Target, a winged helix-turn-helix domain-containing protein from unclassified Polynucleobacter: MQKNNRTSLGGGPLLNYARIFRVLGQESRLEVLNLIYLSGEDGIKPKEIIGKLGVDGGTLHFHLDRLRAFNLIVTKAGDPRGIYYPNNSALMELAGFFAPIQAEDKRDIALAA

Starting antibody Fv, numbered sequentially along each chain: VH: EVQLQESGPSLVKPSQTLSLTCSVTGDSITSSSASWIRKFPGNKLEYMGYINRSGGTYYHPSLKSRISITRDTSKNQYYLQLNSVTTEDTATYYCARRTFEYWGQGTSVTVSS VL: DIVLTQSPATLSVTPGDSVSLSCRASQSIYDYLHWYQQKSHESPRLLIKYADELESGIPSRFSGSGSGTDFTLSINSVETEDFGMYFCQQNYSRSNTFGGGTKLEIK

This is the structural model for those sequences.
């Protein structure tokens, strides 16, 4: 999915990555994200997250709002139950940002420069 | 089958430090969070603070200058320390899971000269 | 801090009566409101979580309702074992707070 985002030095995805890392740079929010990703396709409700972490409701919803605003988690349209799911394509994009640069990618970077 | 039990002195003199222990059986405290709560004469409950799974703490602002909540995972125990006590600290002290489904039986503490 | 105001302070009833206990929050706490029973010389016992979810092992004569700022605990046909203190508690904020309690006593 993320073919050349790492090669863009002029803006775009790099600025977004910096904002994502700032969002993820809080331990309690990262714990929330981890629980949602471990829940997989079943998803997880806020009250179950509270049961596991003991975080208060207001703090949890603040974290969920931030995580959702950066597309790190999703809800299903039309489902009033408030179940949160991983956004696996976002996780794969982040993993790609840190992946070692391959020989093919190095050629792409050199040509764009 | 999780059980919490408070222990410590029943009488403390003003200006001294109150130290209480919460012993946990039936579960490891490395995977859970705990709160300390006290009940004053007259049945008023006060939330004092918590310690989370990572060892991070939160203290109610009215107590923040005097309170310390710690744990020893090898002994499976939580600890409450309240400095510079006055007669207004006379209460029954409880430890509980942060989600409040499991409470200790409580320990009565009188602060008196 | 979010203030929880319970009313009435004392409720005197005969076994078999049905009763309602009120808890009002000073700001919206959505449904992050929980109810406890505490009898003399015992720990609090969780009855209802999240305004209306009956805790496992609690008799079905207990029920809860409300959201936002106004919450109610209902006991349908009070039994002699139900007399004692009832507290509401919110965990919407990190500074959890409890209500002042309602004493349910025999008339």
């Amino acid at each position: 999915m993320q073919k050349n985002n790492r090669t863009s030095l002029g803006g775009g995805p790099l600025l977004n990555y910096a904002r994502i890392f700032r969002v993820l740079g809080q331990e309690s929010r990262l714990e929330v994200l981890n629980l949602i990703y471990l829940s997989g396709e079943d998803g997880i409700k806020p009250k179950e997250i509270i049961g596991k972490l003991g975080v208060d409701g207001g703090t949890l919803h603040f974290h969920l709002d931030r995580l959702r605003a950066f597309n790190l988690i999703v809800t299903k349209a039309g489902d009033p139950r408030g179940i949160y799911y991983p956004n696996n394509s976002a996780l794969m994009e982040l993993a790609g940002f840190f992946a070692p640069i391959q020989a093919e990618d190095k050629r792409d970077i050199a040509l764009a420069a | 089958e999780v059980q919490l039990q408070e222990s410590g002195p029943s009488l403390v003199k003003p200006s001294q430090t109150l130290s209480l222990t919460c012993s946990v059986t039936g579960d490891s405290i490395t995977s859970s969070s705990a709160s300390w709560i006290r009940k004053f004469p007259g049945n008023k409950l006060e939330y004092m603070g918590y310690i989370n799974r990572s060892g991070g703490t939160y203290y109610h602002p009215s107590l923040k200058s005097r309170i310390s909540i710690t744990r020893d995972t090898s002994k499976n125990q939580y600890y409450l320390q309240l400095n510079s006590v006055t007669t207004e600290d006379t209460a029954t002290y409880y430890c509980a899971r942060r989600t409040f489904e499991y409470w200790g039986q409580g320990t009565s503490v009188t602060v008196s000269s | 801090d979010i203030v929880l105001t319970q009313s009435p302070a004392t409720l005197s009833v005969t076994p078999g009566d049905s009763v309602s206990l009120s808890c009002r929050a000073s700001q919206s706490i959505y449904d992050y409101l929980h109810w406890y029973q505490q009898k003399s010389h015992e720990s609090p016992r969780l009855l209802i979580k999240y305004a209306d979810e009956l805790e496992s092992g609690i008799p079905s004569r207990f029920s809860g309702s409300g959201s936002g700022t106004d919450f109610t605990l209902s006991i349908n046909s009070v039994e002699t074992e139900d007399f004692g203190m009832y507290f509401c508690q919110q965990n919407y904020s990190r500074s959890n707070t409890f209500g002042g309690g309602t004493k349910l006593e025999i008339k």

All structures and binding effects described here were computed, and would need experiments to confirm them.

The first candidate made the light-chain changes L:Y50R and L:Y92P (H: and L: mark the antibody chains, and unprefixed residues are the target's). Neither tyrosine had assignable contacts, because the starting design lacked a reliable pose. The pair was predicted to bind worse. It also lacked a reliable pose, leaving the loss unexplained, and the start remained the incumbent.

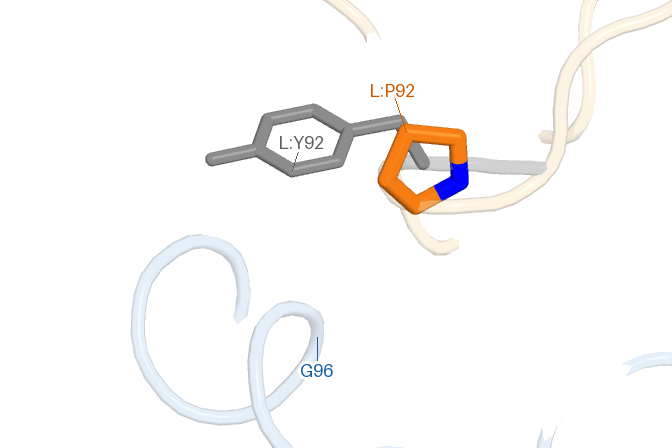
L:Y92P is shown with target Gly96, the old binder overlaid on the new pose, with the old side chain gray, the new one orange and the target blue. In every panel, a dashed line is a polar contact in that particular model; the text follows the consensus of the predictions, so the two can differ.

H:S54D and L:Y50D put aspartates at two positions with no established contacts. The result was a predicted loss. No dependable binding mode emerged to suggest why.

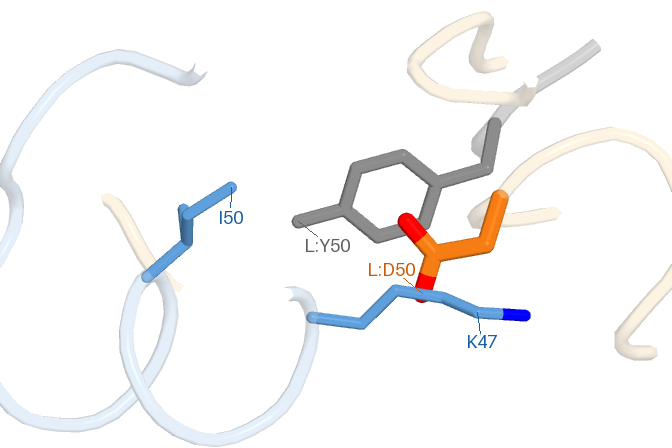
L:Y50D is shown with target Lys47 and Ile50.

H:R53W and L:N91F introduced aromatic rings, again where the old residues had no known partners. Together they were predicted to be harmful. The antibody's placement stayed too uncertain to interpret.

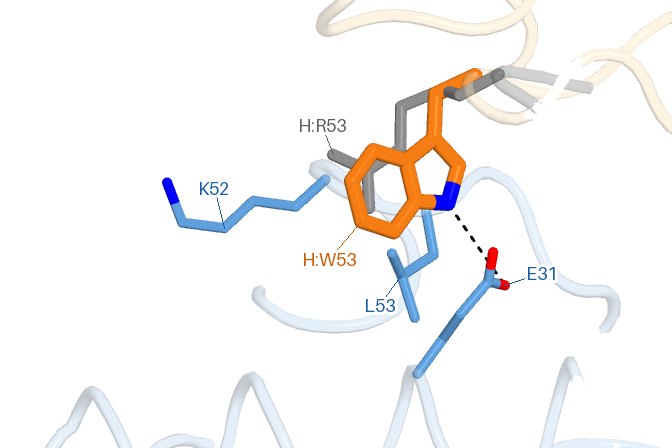
H:R53W is shown with target Glu31, Lys52 and Leu53.

The next candidate combined H:S33A with H:R53I, replacing residues whose contacts were likewise undefined. It was predicted to bind better and became the incumbent. A clear pose appeared, in which H:Ala33 made a backbone-to-backbone hydrogen bond with Lys52 and H:Ile53 lay against Lys52 and Leu53. A compact aliphatic group plausibly suited this spot better than a positive arginine beside a lysine, although neither change was tested alone.

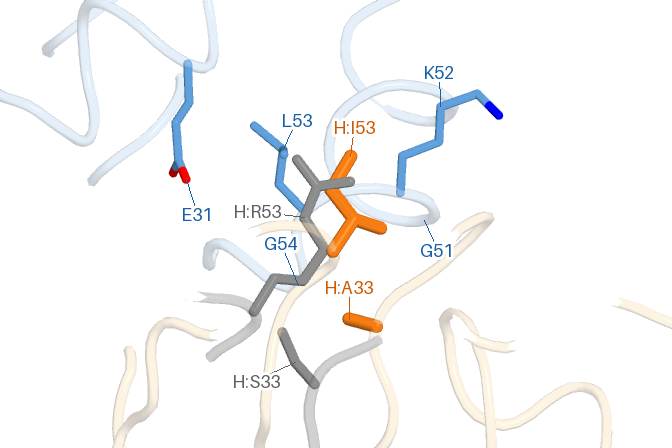
H:R53I and H:S33A are shown with target Glu31, Gly51, Lys52, Leu53 and Gly54.

H:G56S and L:R94S replaced a glycine with no lasting target contact and an arginine that rested against Asp56. A large predicted gain followed, and both were kept. H:Ser56 hydrogen-bonded to Glu27 and Glu31, while L:Ser94 only grazed Asp56. H:Asn52 gained hydrogen bonds to Glu31 and the Leu53 backbone, and the H:Ile53 backbone paired with that of Lys52, though H:Ser54 lost its bond to Glu31. The pair probably helped by seating CDR-H2 more closely.

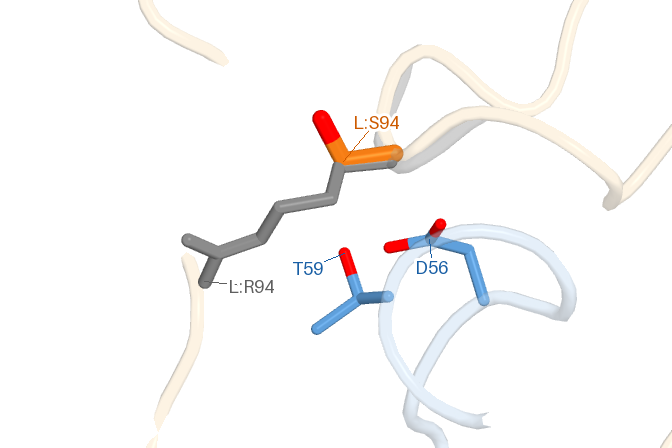
L:R94S is shown with target Asp56 and Thr59.

H:Y50I, L:Y32F, L:Y50F and L:E53D came together. H:Tyr50 had covered Gly54 and Val55, and L:Tyr32 had packed against Ile50, Gly57 and His61, hydrogen-bonding to the histidine. Lys47 had been held by packing from L:Tyr50 and a salt bridge from L:Glu53. This candidate was predicted to bind far worse. No trustworthy pose survived. Removing hydroxyls and shortening the acid may have weakened several anchors at once, but no single cause could be identified.

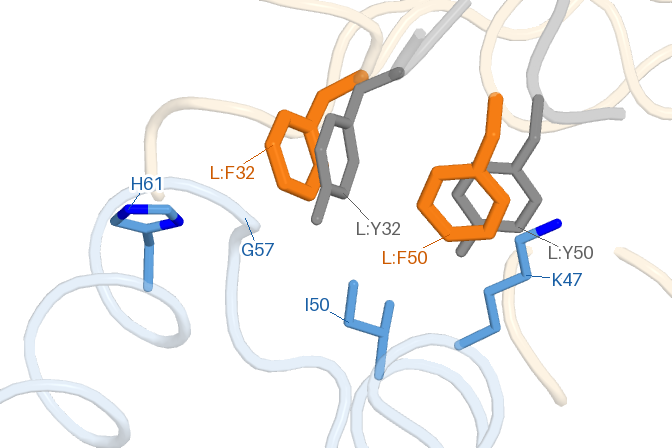
L:Y32F and L:Y50F are shown with target Lys47, Ile50, Gly57 and His61.

L:Y32H and L:E53P revisited the tyrosine bonded to His61 and the glutamate paired with Lys47. The changes were predicted to be harmful. L:His32 only brushed Ile50 and Gly57 and no longer engaged His61, while L:Pro53 made no persistent contact. Either the shorter ring or the missing salt bridge could have accounted for the loss.

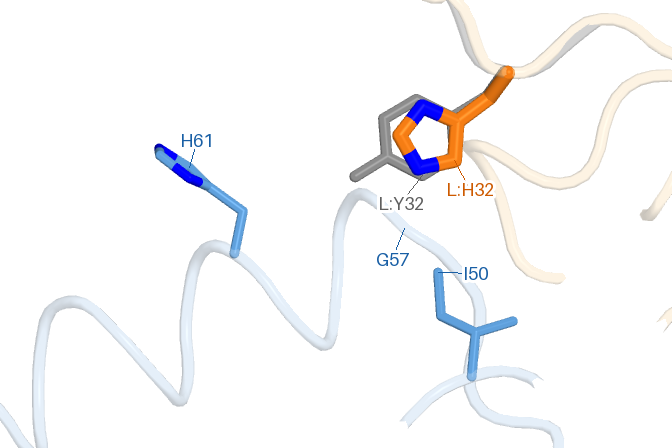
L:Y32H is shown with target Ile50, Gly57 and His61.

H:S54F and L:S93A replaced serines that had only skimmed Glu31 and Asp56, respectively. They were predicted to be helpful and were carried forward. H:Phe54 packed against Glu31, Asn34, Leu38 and Leu53, whereas L:Ala93 stayed marginal. The new contacts suggested that the ring was covering an unused, partly nonpolar helical surface, though its effect was not isolated.

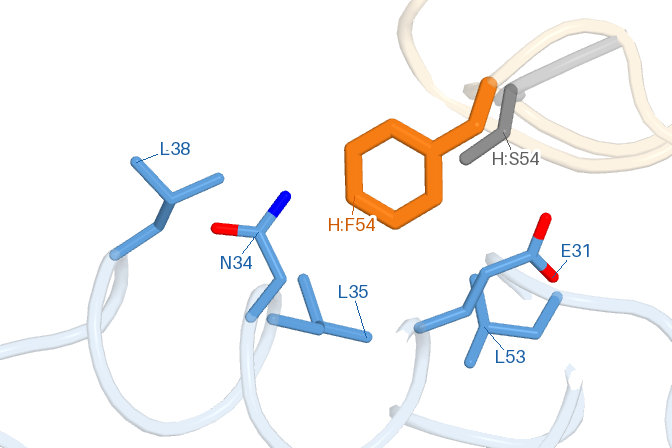
H:S54F is shown with target Glu31, Asn34, Leu35, Leu38 and Leu53.

Another candidate carried H:Y50M, H:I53L, L:Y32N and L:S94L. In the incumbent, H:Tyr50 met Gly54 and Val55, H:Ile53 met Lys52 and Leu53, L:Tyr32 met Ile50, Gly57 and His61, and L:Ser94 grazed Asp56. The predicted loss was large. H:Leu53 preserved the isoleucine's contacts, L:Leu94 packed against Val55 and Asp56, and L:Tyr92 gained a backbone bond with Gly57. However, H:Met50 lost Val55 and L:Asn32 lost His61, so removing the two rings probably outweighed those additions.

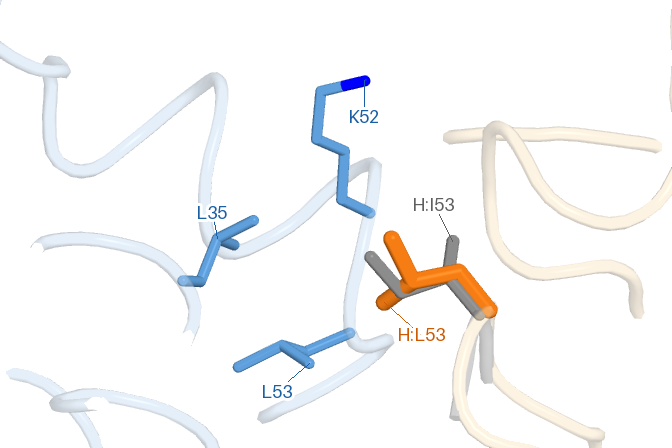
H:I53L is shown with target Leu35, Lys52 and Leu53.

H:R98N, H:T99A and H:F100L altered CDR-H3, alongside L:D31G. H:Arg98 had lightly touched Gly51, H:Thr99 had brushed Ile50 and Gly51, and H:Phe100 had no regular partner, while L:Asp31 had formed a salt bridge with Lys47. The candidate was predicted to bind better and took over as incumbent. CDR-H3 remained peripheral and the salt bridge disappeared, so the contacts did not explain the gain.

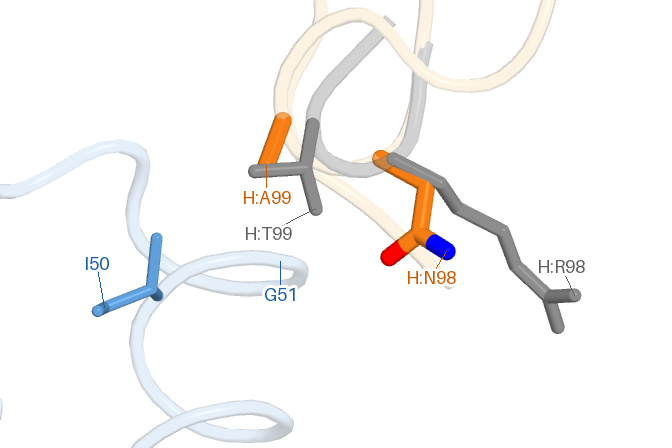
H:R98N and H:T99A are shown with target Ile50 and Gly51.

H:N52D, H:F54Y, L:Y50R and L:A93W followed. H:Asn52 had bonded to Glu31 and touched Leu53, and H:Phe54 had covered Glu31, Asn34, Leu35, Leu38 and Leu53. L:Tyr50 had lain against Lys47, and L:Ala93 had skimmed Asp56. The set was predicted to be very harmful. H:Asp52 put a negative charge beside Glu31, and H:Tyr54 bonded to Asn34 but left Leu35 and Leu38. L:Arg50 disengaged, L:Trp93 stayed marginal, and H:Ile53 lost its packing with Leu53. Repulsion and reduced nonpolar contact were both likely contributors.

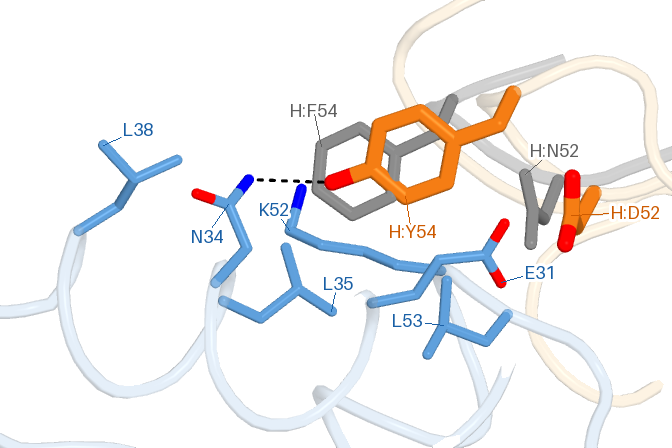
H:F54Y and H:N52D are shown with target Glu31, Asn34, Leu35, Leu38, Lys52 and Leu53.

H:Y50R, H:N52T, L:Y92Q and L:S94G were tried next. The old heavy-chain pair had contacted Glu31 and the stretch from Leu53 to Val55, L:Tyr92 had lain over Gly57 and Gly58, and L:Ser94 had grazed Asp56. This combination was predicted to bind worse. H:Arg50 bonded to the backbone of Leu53 and Gly54, H:Thr52 kept the Glu31 bond, and H:Tyr58 and H:Ala99 gained contacts. L:Gln92 retained a backbone bond to Gly58 but not the ring's packing, H:Arg50 missed Val55, and H:Ile53 slipped off Leu53. Extra hydrogen bonds apparently did not repay the lost packing.

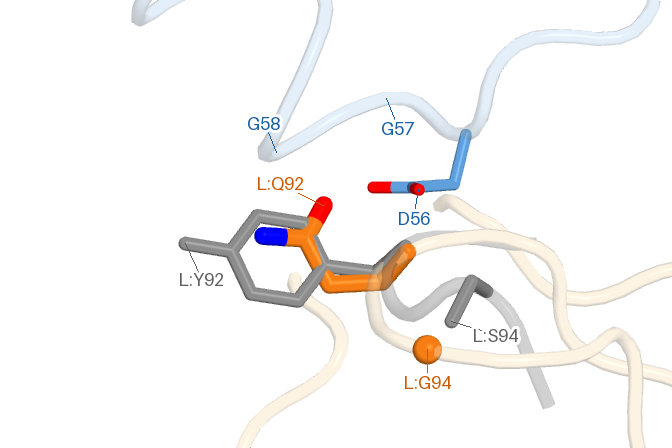
L:Y92Q and L:S94G are shown with target Asp56, Gly57 and Gly58.

H:S32D and H:Y50F changed a serine at the fringe of Gly51 and Lys52 and the tyrosine over Gly54 and Val55. They were predicted to be harmless but no improvement, so the incumbent stayed. H:Asp32 remained peripheral, H:Phe50 still covered Gly54, and H:Asn52 gained a bond to the Leu53 backbone. The tyrosine's hydroxyl seemed dispensable here when the ring remained.

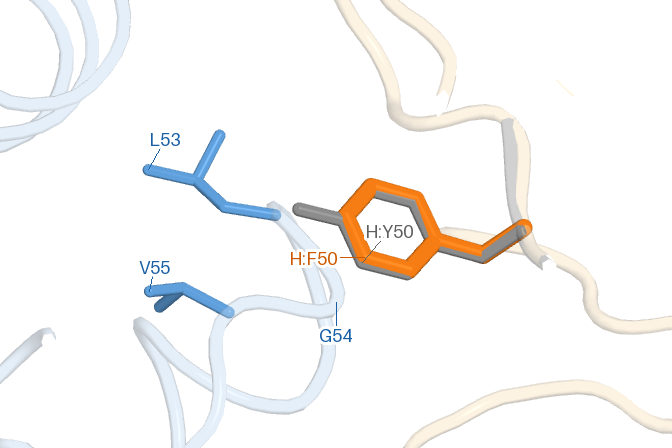
H:Y50F is shown with target Leu53, Gly54 and Val55.

H:N98D, L:Y32H, L:Y50L and L:Y92F replaced an asparagine that brushed Gly51 and three tyrosines. L:Tyr32 had engaged Gly57 and His61, L:Tyr50 had met Lys47, and L:Tyr92 had covered Gly57 and Gly58. A large predicted loss resulted. L:His32 lost His61, L:Leu50 left the target, and L:Phe92 held only Gly58. Although H:Ser32 and H:Asn52 gained bonds to the target backbone, L:Lys49 now sat near Lys47. Thinner light-chain packing and the neighbouring positive charges probably both hurt.

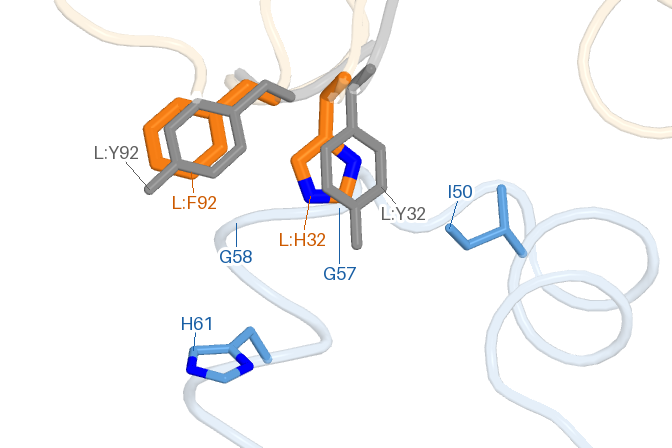
L:Y92F and L:Y32H are shown with target Ile50, Gly57, Gly58 and His61.

H:S31Q and H:N52Y enlarged a serine whose backbone bonded to Lys52 and the asparagine that engaged Glu31 and Leu53. The candidate was predicted to bind much worse. It could no longer be placed reliably on the target. A tyrosine may have been too bulky for the asparagine's site, but no contacts were available to support that inference.

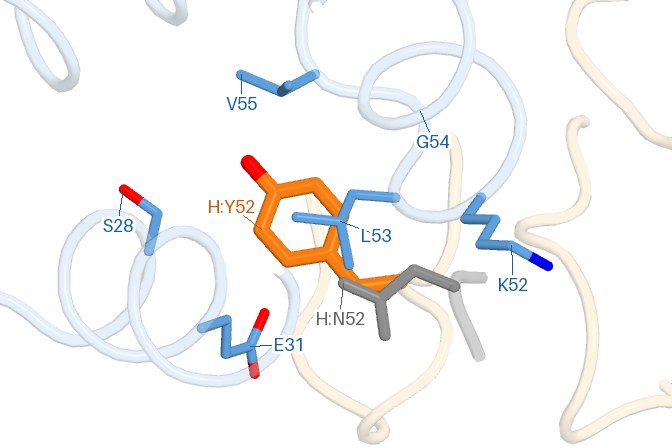
H:N52Y is shown with target Ser28, Glu31, Lys52, Leu53, Gly54 and Val55.

H:F54Y and H:S56Y replaced the phenylalanine on the leucine-rich patch and the serine bonded to Glu31. The outcome was a predicted loss. H:Tyr54 again traded Leu35 and Leu38 for a hydrogen bond to Asn34, and H:Tyr56 leaned on Glu31 without bonding to it. Both exchanges looked unfavorable, despite an added bond from H:Asn52 to the Leu53 backbone.

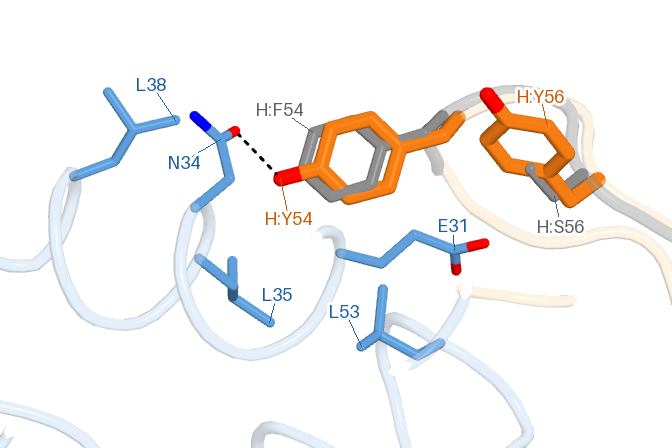
H:F54Y and H:S56Y are shown with target Glu31, Asn34, Leu35, Leu38 and Leu53.

The best design was therefore the tenth candidate, carrying H:S33A, H:R53I, H:S54F, H:G56S, H:R98N, H:T99A, H:F100L, L:D31G, L:S93A and L:R94S. It had a confidently modelled interface and was predicted to bind far better than the start.

Its sequence: VH: EVQLQESGPSLVKPSQTLSLTCSVTGDSITSSAASWIRKFPGNKLEYMGYINIFGSTYYHPSLKSRISITRDTSKNQYYLQLNSVTTEDTATYYCARNALEYWGQGTSVTVSS VL: DIVLTQSPATLSVTPGDSVSLSCRASQSIYGYLHWYQQKSHESPRLLIKYADELESGIPSRFSGSGSGTDFTLSINSVETEDFGMYFCQQNYASSNTFGGGTKLEIK

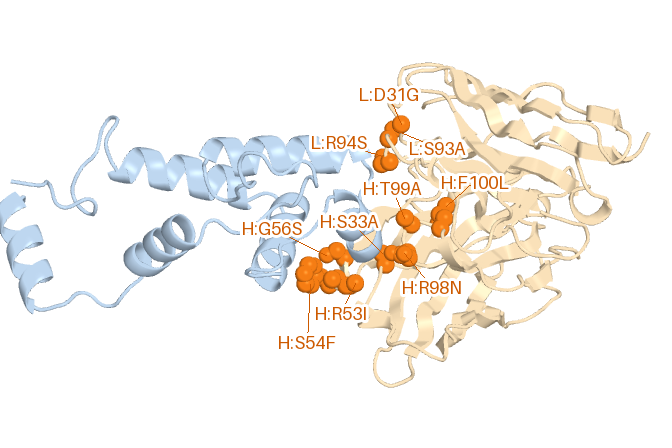
The whole final complex is shown with the target pale blue, the binder pale orange and side chains that differ from the start as orange spheres.

The predictions favored a close heavy-chain fit against Glu31 and the segment from Gly51 to Val55, supported by backbone hydrogen bonds from H:Ser31, H:Ala33 and H:Ile53. The preferred side chains were small, neutral hydrogen-bond donors at H:52 and H:56 for Glu31, an aliphatic group at H:53, phenylalanine at H:54 against Leu35, Leu38 and Leu53, and an aromatic ring at H:50 over Gly54. On the light chain, they favored keeping L:Tyr32 at His61, L:Tyr50 and L:Glu53 at Lys47, and L:Asn91 and L:Tyr92 along the backbone of Gly57 and Gly58.

Predicted losses accompanied an acid or a bulky ring at H:52, tyrosine at H:54 or H:56, nonaromatic residues at H:50, and every replacement tried for L:Tyr32, L:Tyr50, L:Glu53 or L:Tyr92. Because changes always came in groups, the case for avoiding them was strongest where the same contact vanished repeatedly, as with His61 at L:32 and with Leu35 and Leu38 at H:54.